# Design review: a nanobody against a putative transcriptional regulator from Fervidobacterium

Target, which may be one domain of the full protein: MRRKCACQHRGEGHHGPHICEQIGFSVGDYLTAVILKELSKKPMHGYELYDKISQAEYYPFKHDQSVIYSLLRKLNAHGLVSYSLQEGNGGLRKVYEITEEGLKYLEQLVEYISRLKQAFDLFLNA

Starting binder, a nanobody (VHH): QVQLVESGGGLVQAGGSLRLSCAASGRTDGTYFTGWFRQAPGKEREFVAAISKGGGLTYYADSVKGRFTISRDNAKNTVYLQMNSLKPEDTAVYYCAAPRYIYLGGPPEYVLYWGQGTQVTVSS

Predicted starting complex, target first:
Amino acid sequence: MRRKCACQHRGEGHHGPHICEQIGFSVGDYLTAVILKELSKKPMHGYELYDKISQAEYYPFKHDQSVIYSLLRKLNAHGLVSYSLQEGNGGLRKVYEITEEGLKYLEQLVEYISRLKQAFDLFLNA
Amino acid sequence: QVQLVESGGGLVQAGGSLRLSCAASGRTDGTYFTGWFRQAPGKEREFVAAISKGGGLTYYADSVKGRFTISRDNAKNTVYLQMNSLKPEDTAVYYCAAPRYIYLGGPPEYVLYWGQGTQVTVSS
């Protein structure tokens, strides 16, 4: 049996984000899941990540590169990704990697996506 | 400390199937994935498949997608690799592993624990 998530939105971020069934699931939540899924495969810098997502069959939507970087900043602020600086041809580059908390959050997102898939199947056949 | 014990290897004809098992015992602190690597004669160990502790995240090497399925039974602390449509190229020693990342394209130092391996031989 799955645990229910109770969320309060008062502008206080204490322990990282939670998926809340009462809030719904936005396109931004799906892109967050996609970012975390790709980073669970290997660390990568932002441009490589953008390129991987642009080619991913499971994310067929267009997106602005700035949206990816904005989400990476949010994920880093919540401790779901981290980065290190590495030398590249044009100077220092951020290489992002998923954290253990990011992996836990990704599993929660995947569980919710699976429930949505079941609901969508039922809706389409109702 | 974690001990990983593989079983289920053997000899099989091309097109056949095998199921590998990896039983884990001991403390699993610090491990998030359990998976399989393989090493053919004269080649480096390569990633095959991995599954997360919760079972919701699965990853496969391109060479085995659609043919191999990884799963787990947490009550038995056991991870399975169902291998279908086997090819001679799948011949290798298969190692159960507990990597920190499921993949880096890279170094085995991200694997925290290795099993001793089980031989899979696919004859034509």

Residues are numbered sequentially along each chain as shown. Structures and outcomes alike are computer predictions of binding, taken from a model's view of the interface; nothing here was measured.

The target site combines two helical stretches, a short strand and a loop. One helix supplies Lys37, Leu39, Ser40 and Lys41, and runs into a loop with Lys42 and Pro43. The strand supplies Glu97 and Ile98. The second long helix supplies Glu100, Leu103, Leu106, Glu107, Val110 and Glu111. The surface therefore offers acidic, basic and greasy patches close together. Each step below was built on the running best and compared with it.

## Step 1: G56V

The mutation was G56V, in CDR2. Binding to the target under G56V was predicted to be improved, and it became the running best. The starting design had no clear predicted placement, so the old contacts of Gly56 are unknown. In the new model, Val56 lay against target Glu107, Val110 and Glu111. Valine probably helped by offering a greasy surface that glycine lacks.

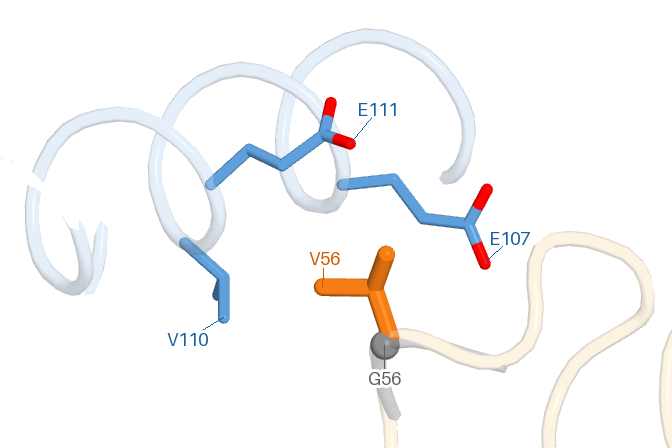
Close-up of G56V, with the old side chain in gray, the new one in orange and target residues Glu107, Val110 and Glu111 in blue. Here and below, any dashes link polar atoms that lie close in one sampled model; the description keeps to bonds found in a majority of the models.

## Step 2: K53V, G55A and L57A

Three CDR2 mutations were made together: K53V, G55A and L57A. With them, the predicted affinity of the binder for the target fell sharply, and the running best stayed. Before, Leu57 nestled against target Leu106, Glu107 and Val110, while Lys53 and Gly55 only grazed Glu107. Afterwards the model gave no reliable placement. Trimming Leu57 to alanine removed greasy bulk, a plausible part of the loss, but the three were not separated.

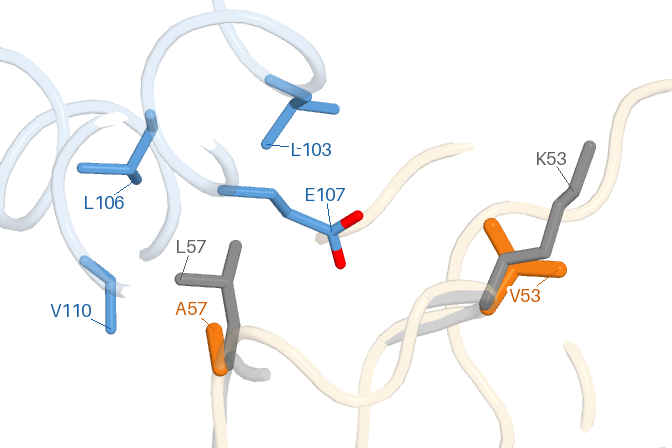
Close-up of K53V and L57A, laid onto the earlier design's pose, with target residues Leu103, Leu106, Glu107 and Val110.

## Step 3: Y32T and Y59G

This step paired Y32T in CDR1 with Y59G in CDR2. After the two mutations, the binder was predicted to bind far more loosely, so neither was kept. Tyr32 had rested on target Leu103 and Glu107 and hydrogen-bonded to Glu107; Tyr59 had hydrogen-bonded to Ser40 and leaned on Lys41. The variant's placement was too uncertain to read. Both changes removed an aromatic ring, which may explain the drop, though not how it divides between them.

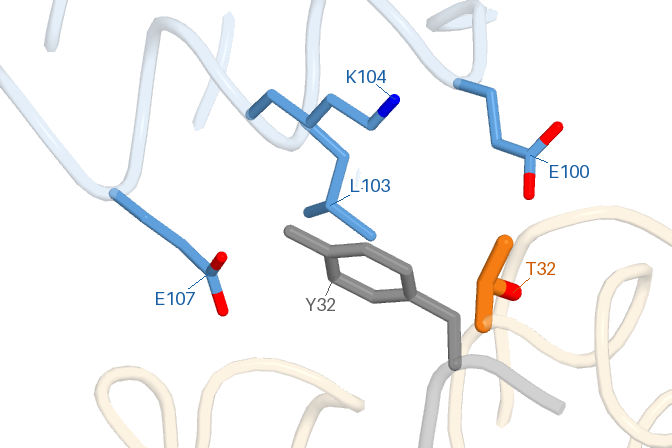
Close-up of Y32T, with target residues Glu100, Leu103, Lys104 and Glu107.

## Step 4: Y59D and Y101M

Y59D in CDR2 was combined with Y101M in CDR3. Entry for the Y59D and Y101M variant of this binder. Verdict: impaired binder, by prediction. The running best was unchanged. Tyr59 again started with its Ser40 hydrogen bond and Lys41 contact, while Tyr101 had no lasting contact with the target. An aspartate near Lys41 might look attractive on charge alone, but the model lost a dependable placement, and the contacts do not show why.

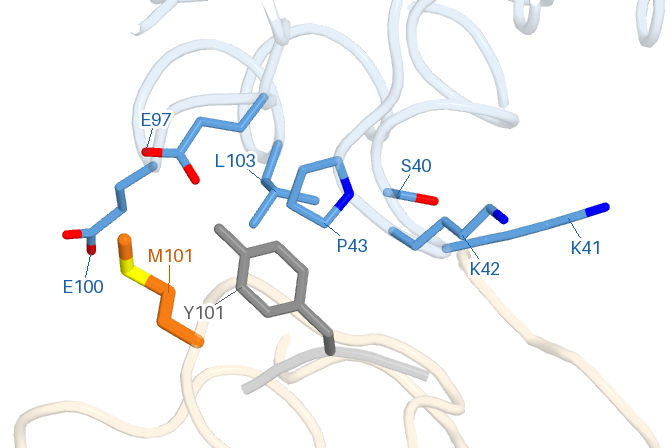
Close-up of Y101M, laid onto the earlier design's pose, with target residues Ser40, Lys41, Lys42, Pro43, Glu97, Glu100 and Leu103.

## Step 5: F33Y

The single mutation was F33Y, in CDR1. Binding to the target under F33Y was predicted to be preserved, at about the same level, and the running best was left as it was. Phe33 had sat against target Leu103. Tyr33 moved to Ser40, touching it and hydrogen-bonding to both its side chain and its backbone. The pose shifted: binder Lys53 gained a salt bridge with Glu100, while Tyr32 lost its hydrogen bond to Glu107 and Tyr59 its bond to Ser40. The new polar contacts probably just offset those given up.

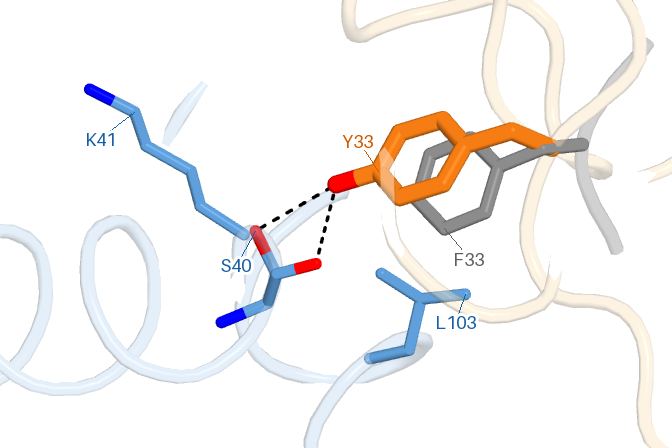
Close-up of F33Y, with target residues Ser40, Lys41 and Leu103.

## Step 6: Y32P, G55L and Y101H

The mutations were Y32P in CDR1, G55L in CDR2 and Y101H in CDR3. With all three, the predicted affinity of the binder for the target fell steeply, and none was carried forward. Tyr32 had touched Leu103 and Glu107 and hydrogen-bonded to the latter; Gly55 had only brushed Glu107, and Tyr101 had no steady contact. No trustworthy placement remained. Proline cannot replace tyrosine's ring or hydroxyl, a likely contributor, but the combination hides each share.

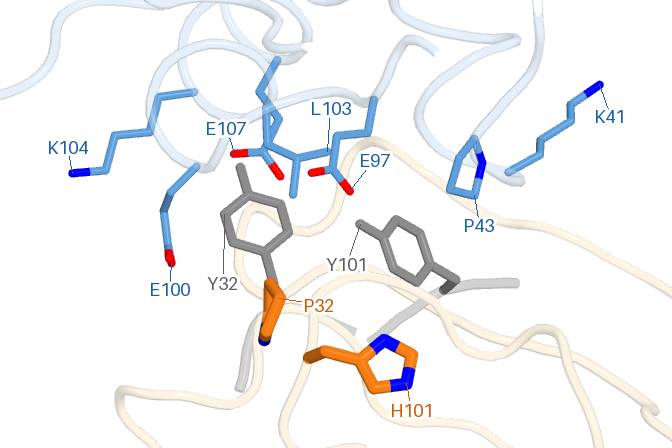
Close-up of Y32P and Y101H, with target residues Lys41, Pro43, Glu97, Glu100, Leu103, Lys104 and Glu107.

## Step 7: I102L and G106N

Two CDR3 mutations were tried: I102L and G106N. After them, the binder was predicted to bind tighter, and both joined G56V in the running best. The contacts hardly account for this. Ile102 had lightly touched target Ser40 and Lys41, Leu102 lightly touched Ser40 alone, and residue 106 had no steady contact before or after. Which mutation helped is unknown.

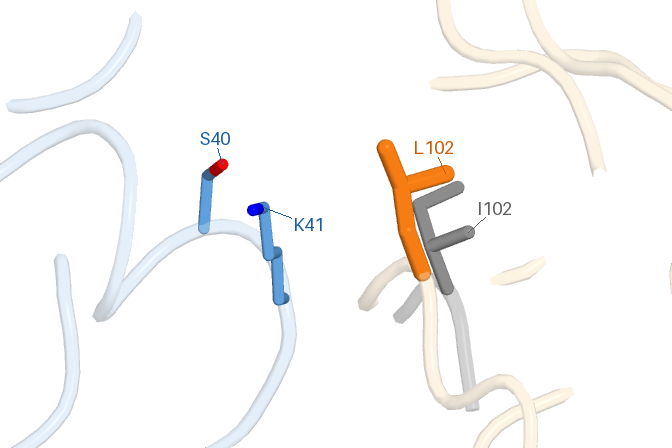
Close-up of I102L, with target residues Ser40 and Lys41.

## Step 8: Y32L and K53R

Y32L in CDR1 was paired with K53R in CDR2. Entry for the Y32L and K53R variant of this binder. Verdict: impaired binder, by prediction, and the running best stayed. Leu32 kept contact with target Leu103 and added Glu100, but the tyrosine's hydrogen bond to Glu107 was gone. Arg53 made only slight contact with Glu100 and Glu107. Tyr101 gained Glu97, while Leu57 lost Val110. Losing a polar partner for Glu107 may have cost more than the new contacts returned.

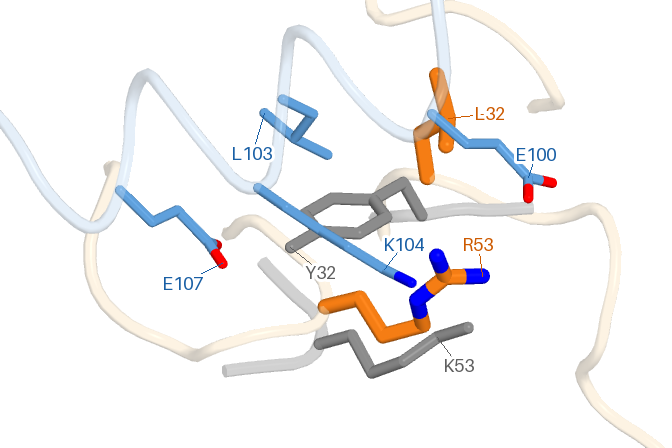
Close-up of Y32L and K53R, with target residues Glu100, Leu103, Lys104 and Glu107.

## Step 9: K53R and Y103D

K53R in CDR2 came with Y103D in CDR3. Binding to the target under this pair was predicted to be impaired, so neither was kept. Arg53 did form a salt bridge with target Glu100, and Arg100 of the binder hydrogen-bonded to the backbone of Ile98. Against that, Tyr103's contact with Lys42 gave way to a slight touch on Lys41 by Asp103, and Tyr59 lost Lys37. The lost aromatic contacts may have outweighed the added charge pairing.

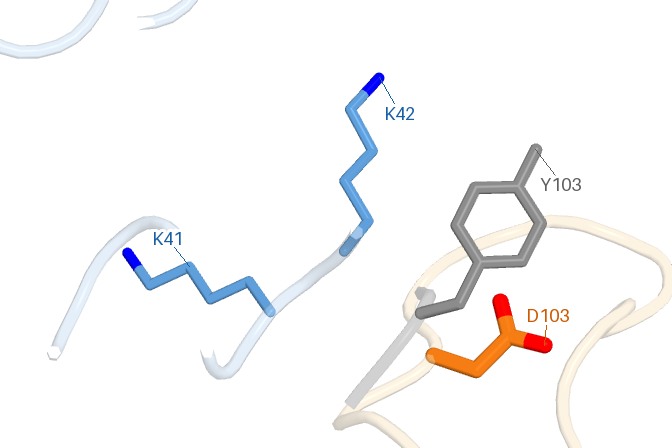
Close-up of Y103D, with target residues Lys41 and Lys42.

## Step 10: V56Y, L57K and Y101T

V56Y and L57K in CDR2 were joined by Y101T in CDR3. With these mutations, the predicted affinity of the binder for the target fell heavily, and the running best held. Val56 had been lying against Glu107, Val110 and Glu111, and Leu57 against Leu106, Glu107 and Val110; Tyr101 had no steady contact. The variant had no clear placement. A charged lysine suits the greasy Leu106 and Val110 poorly, which may have contributed.

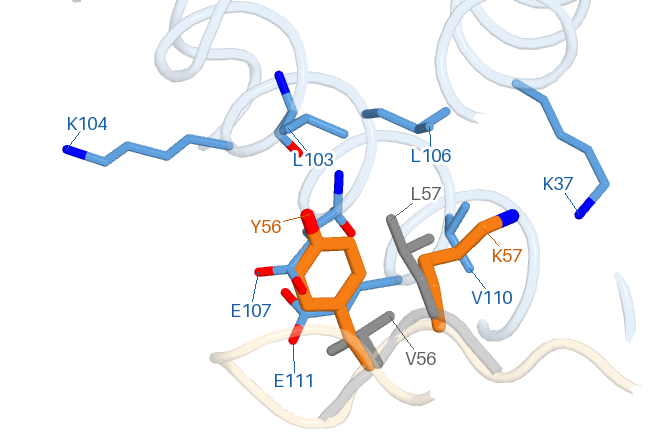
Close-up of V56Y and L57K, laid onto the earlier design's pose, with target residues Lys37, Leu103, Lys104, Leu106, Glu107, Val110 and Glu111.

## Step 11: Y32L and V56G

Y32L in CDR1 was combined with V56G, which restored the original CDR2 glycine. After both, the binder was predicted to bind more loosely, and neither was adopted. Leu32 reached target Glu100 and Leu103 without the former Glu107 hydrogen bond, and Gly56 kept only faint contact with Glu107 and Val110. Tyr59 also left Lys37 and Lys41. Less side-chain surface at position 56 is a likely part of the loss.

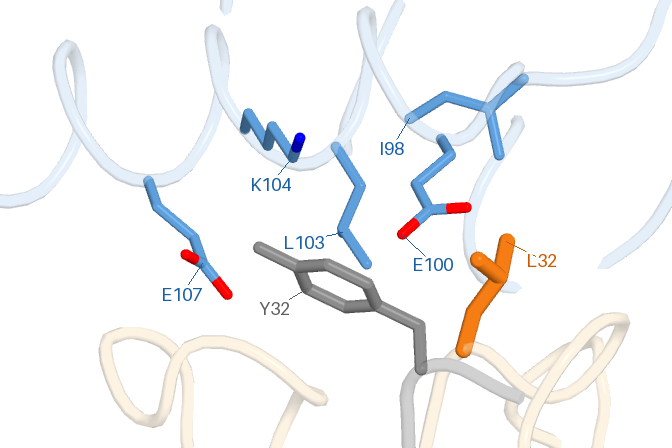
Close-up of Y32L, with target residues Ile98, Glu100, Leu103, Lys104 and Glu107.

## Step 12: G54Y, V56G and L102I

G54Y and V56G in CDR2 came with L102I in CDR3. Entry for the G54Y, V56G and L102I variant of this binder. Verdict: impaired binder, by prediction, leaving the running best in place. Tyr54 gained much: a hydrogen bond to target Glu100, a backbone hydrogen bond to Glu107, and contact with Leu103, Lys104 and Glu107. Ile102 formed a backbone-to-backbone hydrogen bond with Lys41. Yet Gly56 no longer covered Val110 and Glu111, and Phe33 lost Leu103. Lost greasy contact may have outweighed these gains.

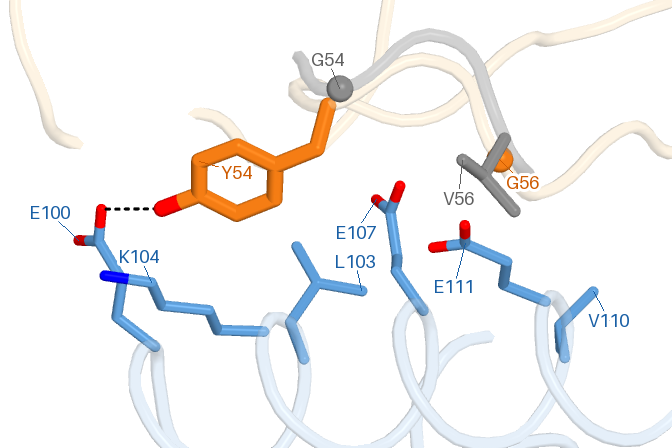
Close-up of G54Y and V56G, with target residues Glu100, Leu103, Lys104, Glu107, Val110 and Glu111.

## Step 13: V56K and L57F

The neighboring CDR2 mutations V56K and L57F were made together. Binding to the target under this pair was predicted to be badly impaired, and the running best remained. Val56 had covered Glu107, Val110 and Glu111, and Leu57 had covered Leu106, Glu107 and Val110. No dependable placement followed. Lysine could in principle pair with the glutamates, but it may fit poorly beside Val110; the role of L57F cannot be separated.

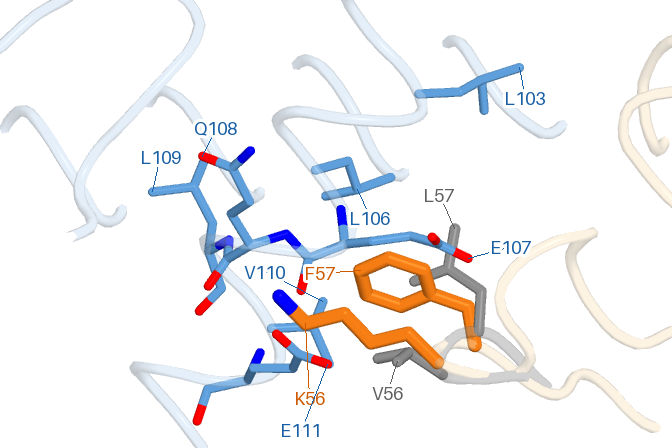
Close-up of V56K and L57F, laid onto the earlier design's pose, with target residues Leu103, Leu106, Glu107, Gln108, Leu109, Val110 and Glu111.

## Step 14: V56G and L102I

V56G in CDR2 was paired with L102I in CDR3, both returning to the starting residues. With them, the predicted affinity of the binder for the target fell, and the running best kept Val56 and Leu102. Gly56 only skimmed target Glu107 and Val110. Ile102 made fuller contact with Lys41, and so did Tyr101. The smaller residue at position 56 probably hurt, despite the gains near Lys41.

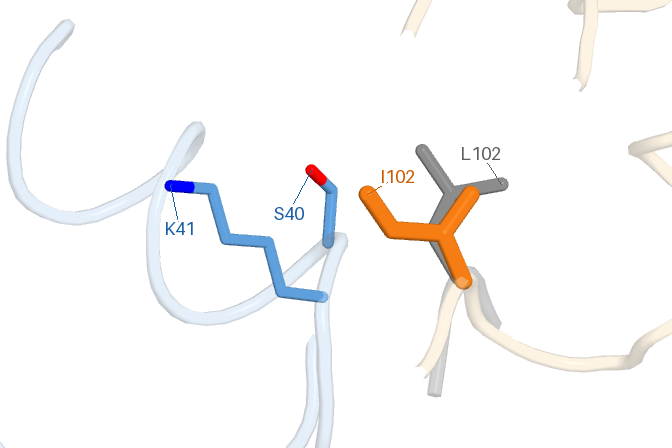
Close-up of L102I, with target residues Ser40 and Lys41.

## Step 15: P99L and Y103D

Two CDR3 mutations were made: P99L and Y103D. After them, the binder was predicted to bind much tighter, and both entered the running best. Residue 99 had no steady target contact before or after. Asp103 stayed against Lys42 and added a backbone-to-backbone hydrogen bond with Lys41. Tyr32 exchanged its Glu107 hydrogen bond for one to the backbone of Glu100, and Phe33 moved from Leu103 to Ser40. Asp103's negative charge suits the lysines, but Y103D had also appeared in the weaker Step 9 variant, so the credit remains open.

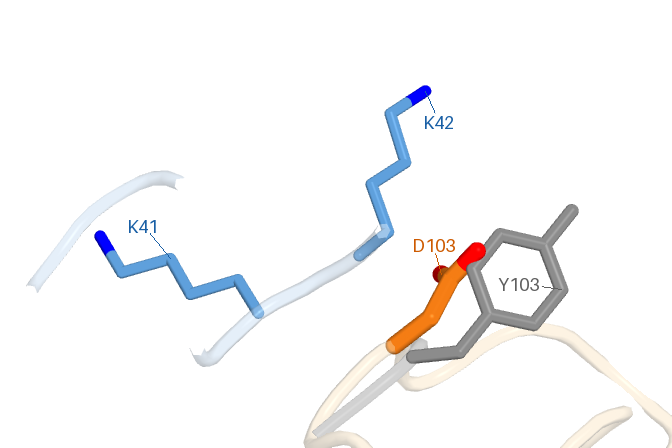
Close-up of Y103D, with target residues Lys41 and Lys42.

## Step 16: Y32L, K53R and P108E

Y32L in CDR1 and K53R in CDR2 returned, now with P108E in CDR3. Entry for the Y32L, K53R and P108E variant of this binder. Verdict: improved binder, by prediction, and all three were kept. Leu32 held Glu100 and Leu103 but gave up Ile98 and the hydrogen bond to the backbone of Glu100. Arg53 kept the salt bridge that Lys53 had made with Glu100 and added further contact. Arg100 gained a salt bridge with Glu97, and Glu108 touched nothing steadily. This time Tyr32 had no Glu107 hydrogen bond to lose, which may be why Y32L was better tolerated than in Step 8.

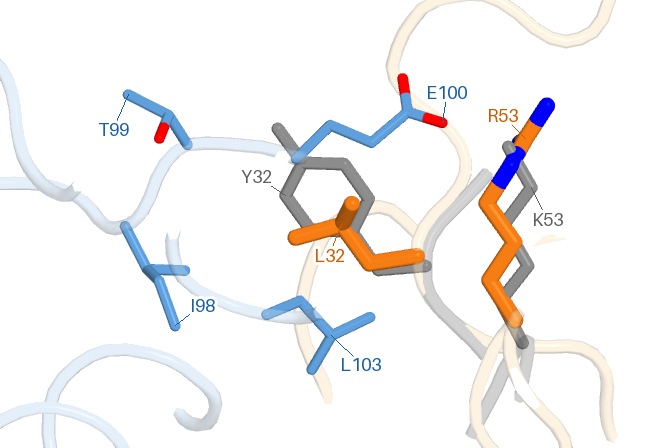
Close-up of Y32L and K53R, with target residues Ile98, Thr99, Glu100 and Leu103.

## The final design

The Step 16 design finished as the overall best, predicted to be far better than the start. It carries Y32L, K53R, G56V, P99L, I102L, Y103D, G106N and P108E.

Final binder: QVQLVESGGGLVQAGGSLRLSCAASGRTDGTLFTGWFRQAPGKEREFVAAISRGGVLTYYADSVKGRFTISRDNAKNTVYLQMNSLKPEDTAVYYCAALRYLDLGNPEEYVLYWGQGTQVTVSS

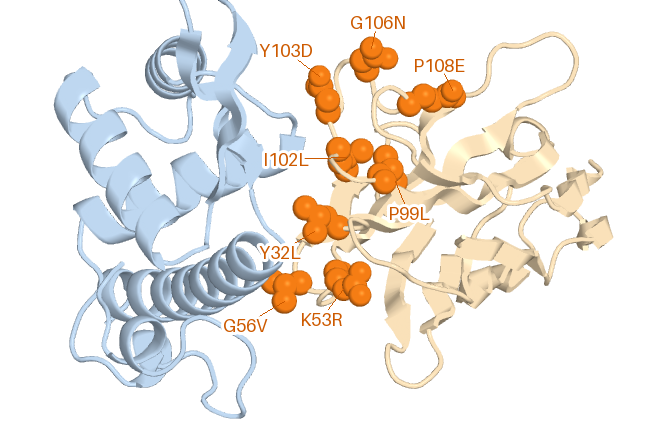
The whole final complex, with the target in pale blue, the binder in pale orange and the side chains that differ from the start as orange spheres.

## What this target wants from a binder

The predictions favor a compact greasy residue at binder position 56, against target Val110 and the aliphatic parts of Glu107 and Glu111. Valine beat glycine when tested alone, and every later variant that replaced it fared worse, though always alongside other changes. Leu57 beside Leu106 and Val110 also looks worth keeping: alanine, lysine and phenylalanine all appeared in variants that failed badly, none tested alone.

The acidic patch favors positive charge. In the final model, binder Arg53 pairs with Glu100 and Arg100 with Glu97. Charge was not sufficient, however, since K53R also appeared in two weaker variants. Ser52 and the backbone at positions 54 to 56 hydrogen-bond to Glu107, so changes to Gly54 or Gly55 deserve caution.

Position 32 depends on context: leucine was part of both weaker and stronger designs, while threonine and proline appeared only in severe failures. Position 33 accepts phenylalanine or tyrosine about equally. In CDR3, Tyr101 is worth preserving, as it spans Ser40 to Pro43 and reaches Glu97 and Ile98 in the final model, where Tyr110 also covers Lys42 and Pro43. Asp103 and the residues at 99, 102, 106 and 108 came in with winning groups, but their separate effects remain unknown.

Above all, the predictions favor avoiding lost greasy cover over Val110, and distrusting a new hydrogen bond or salt bridge that costs contacts elsewhere.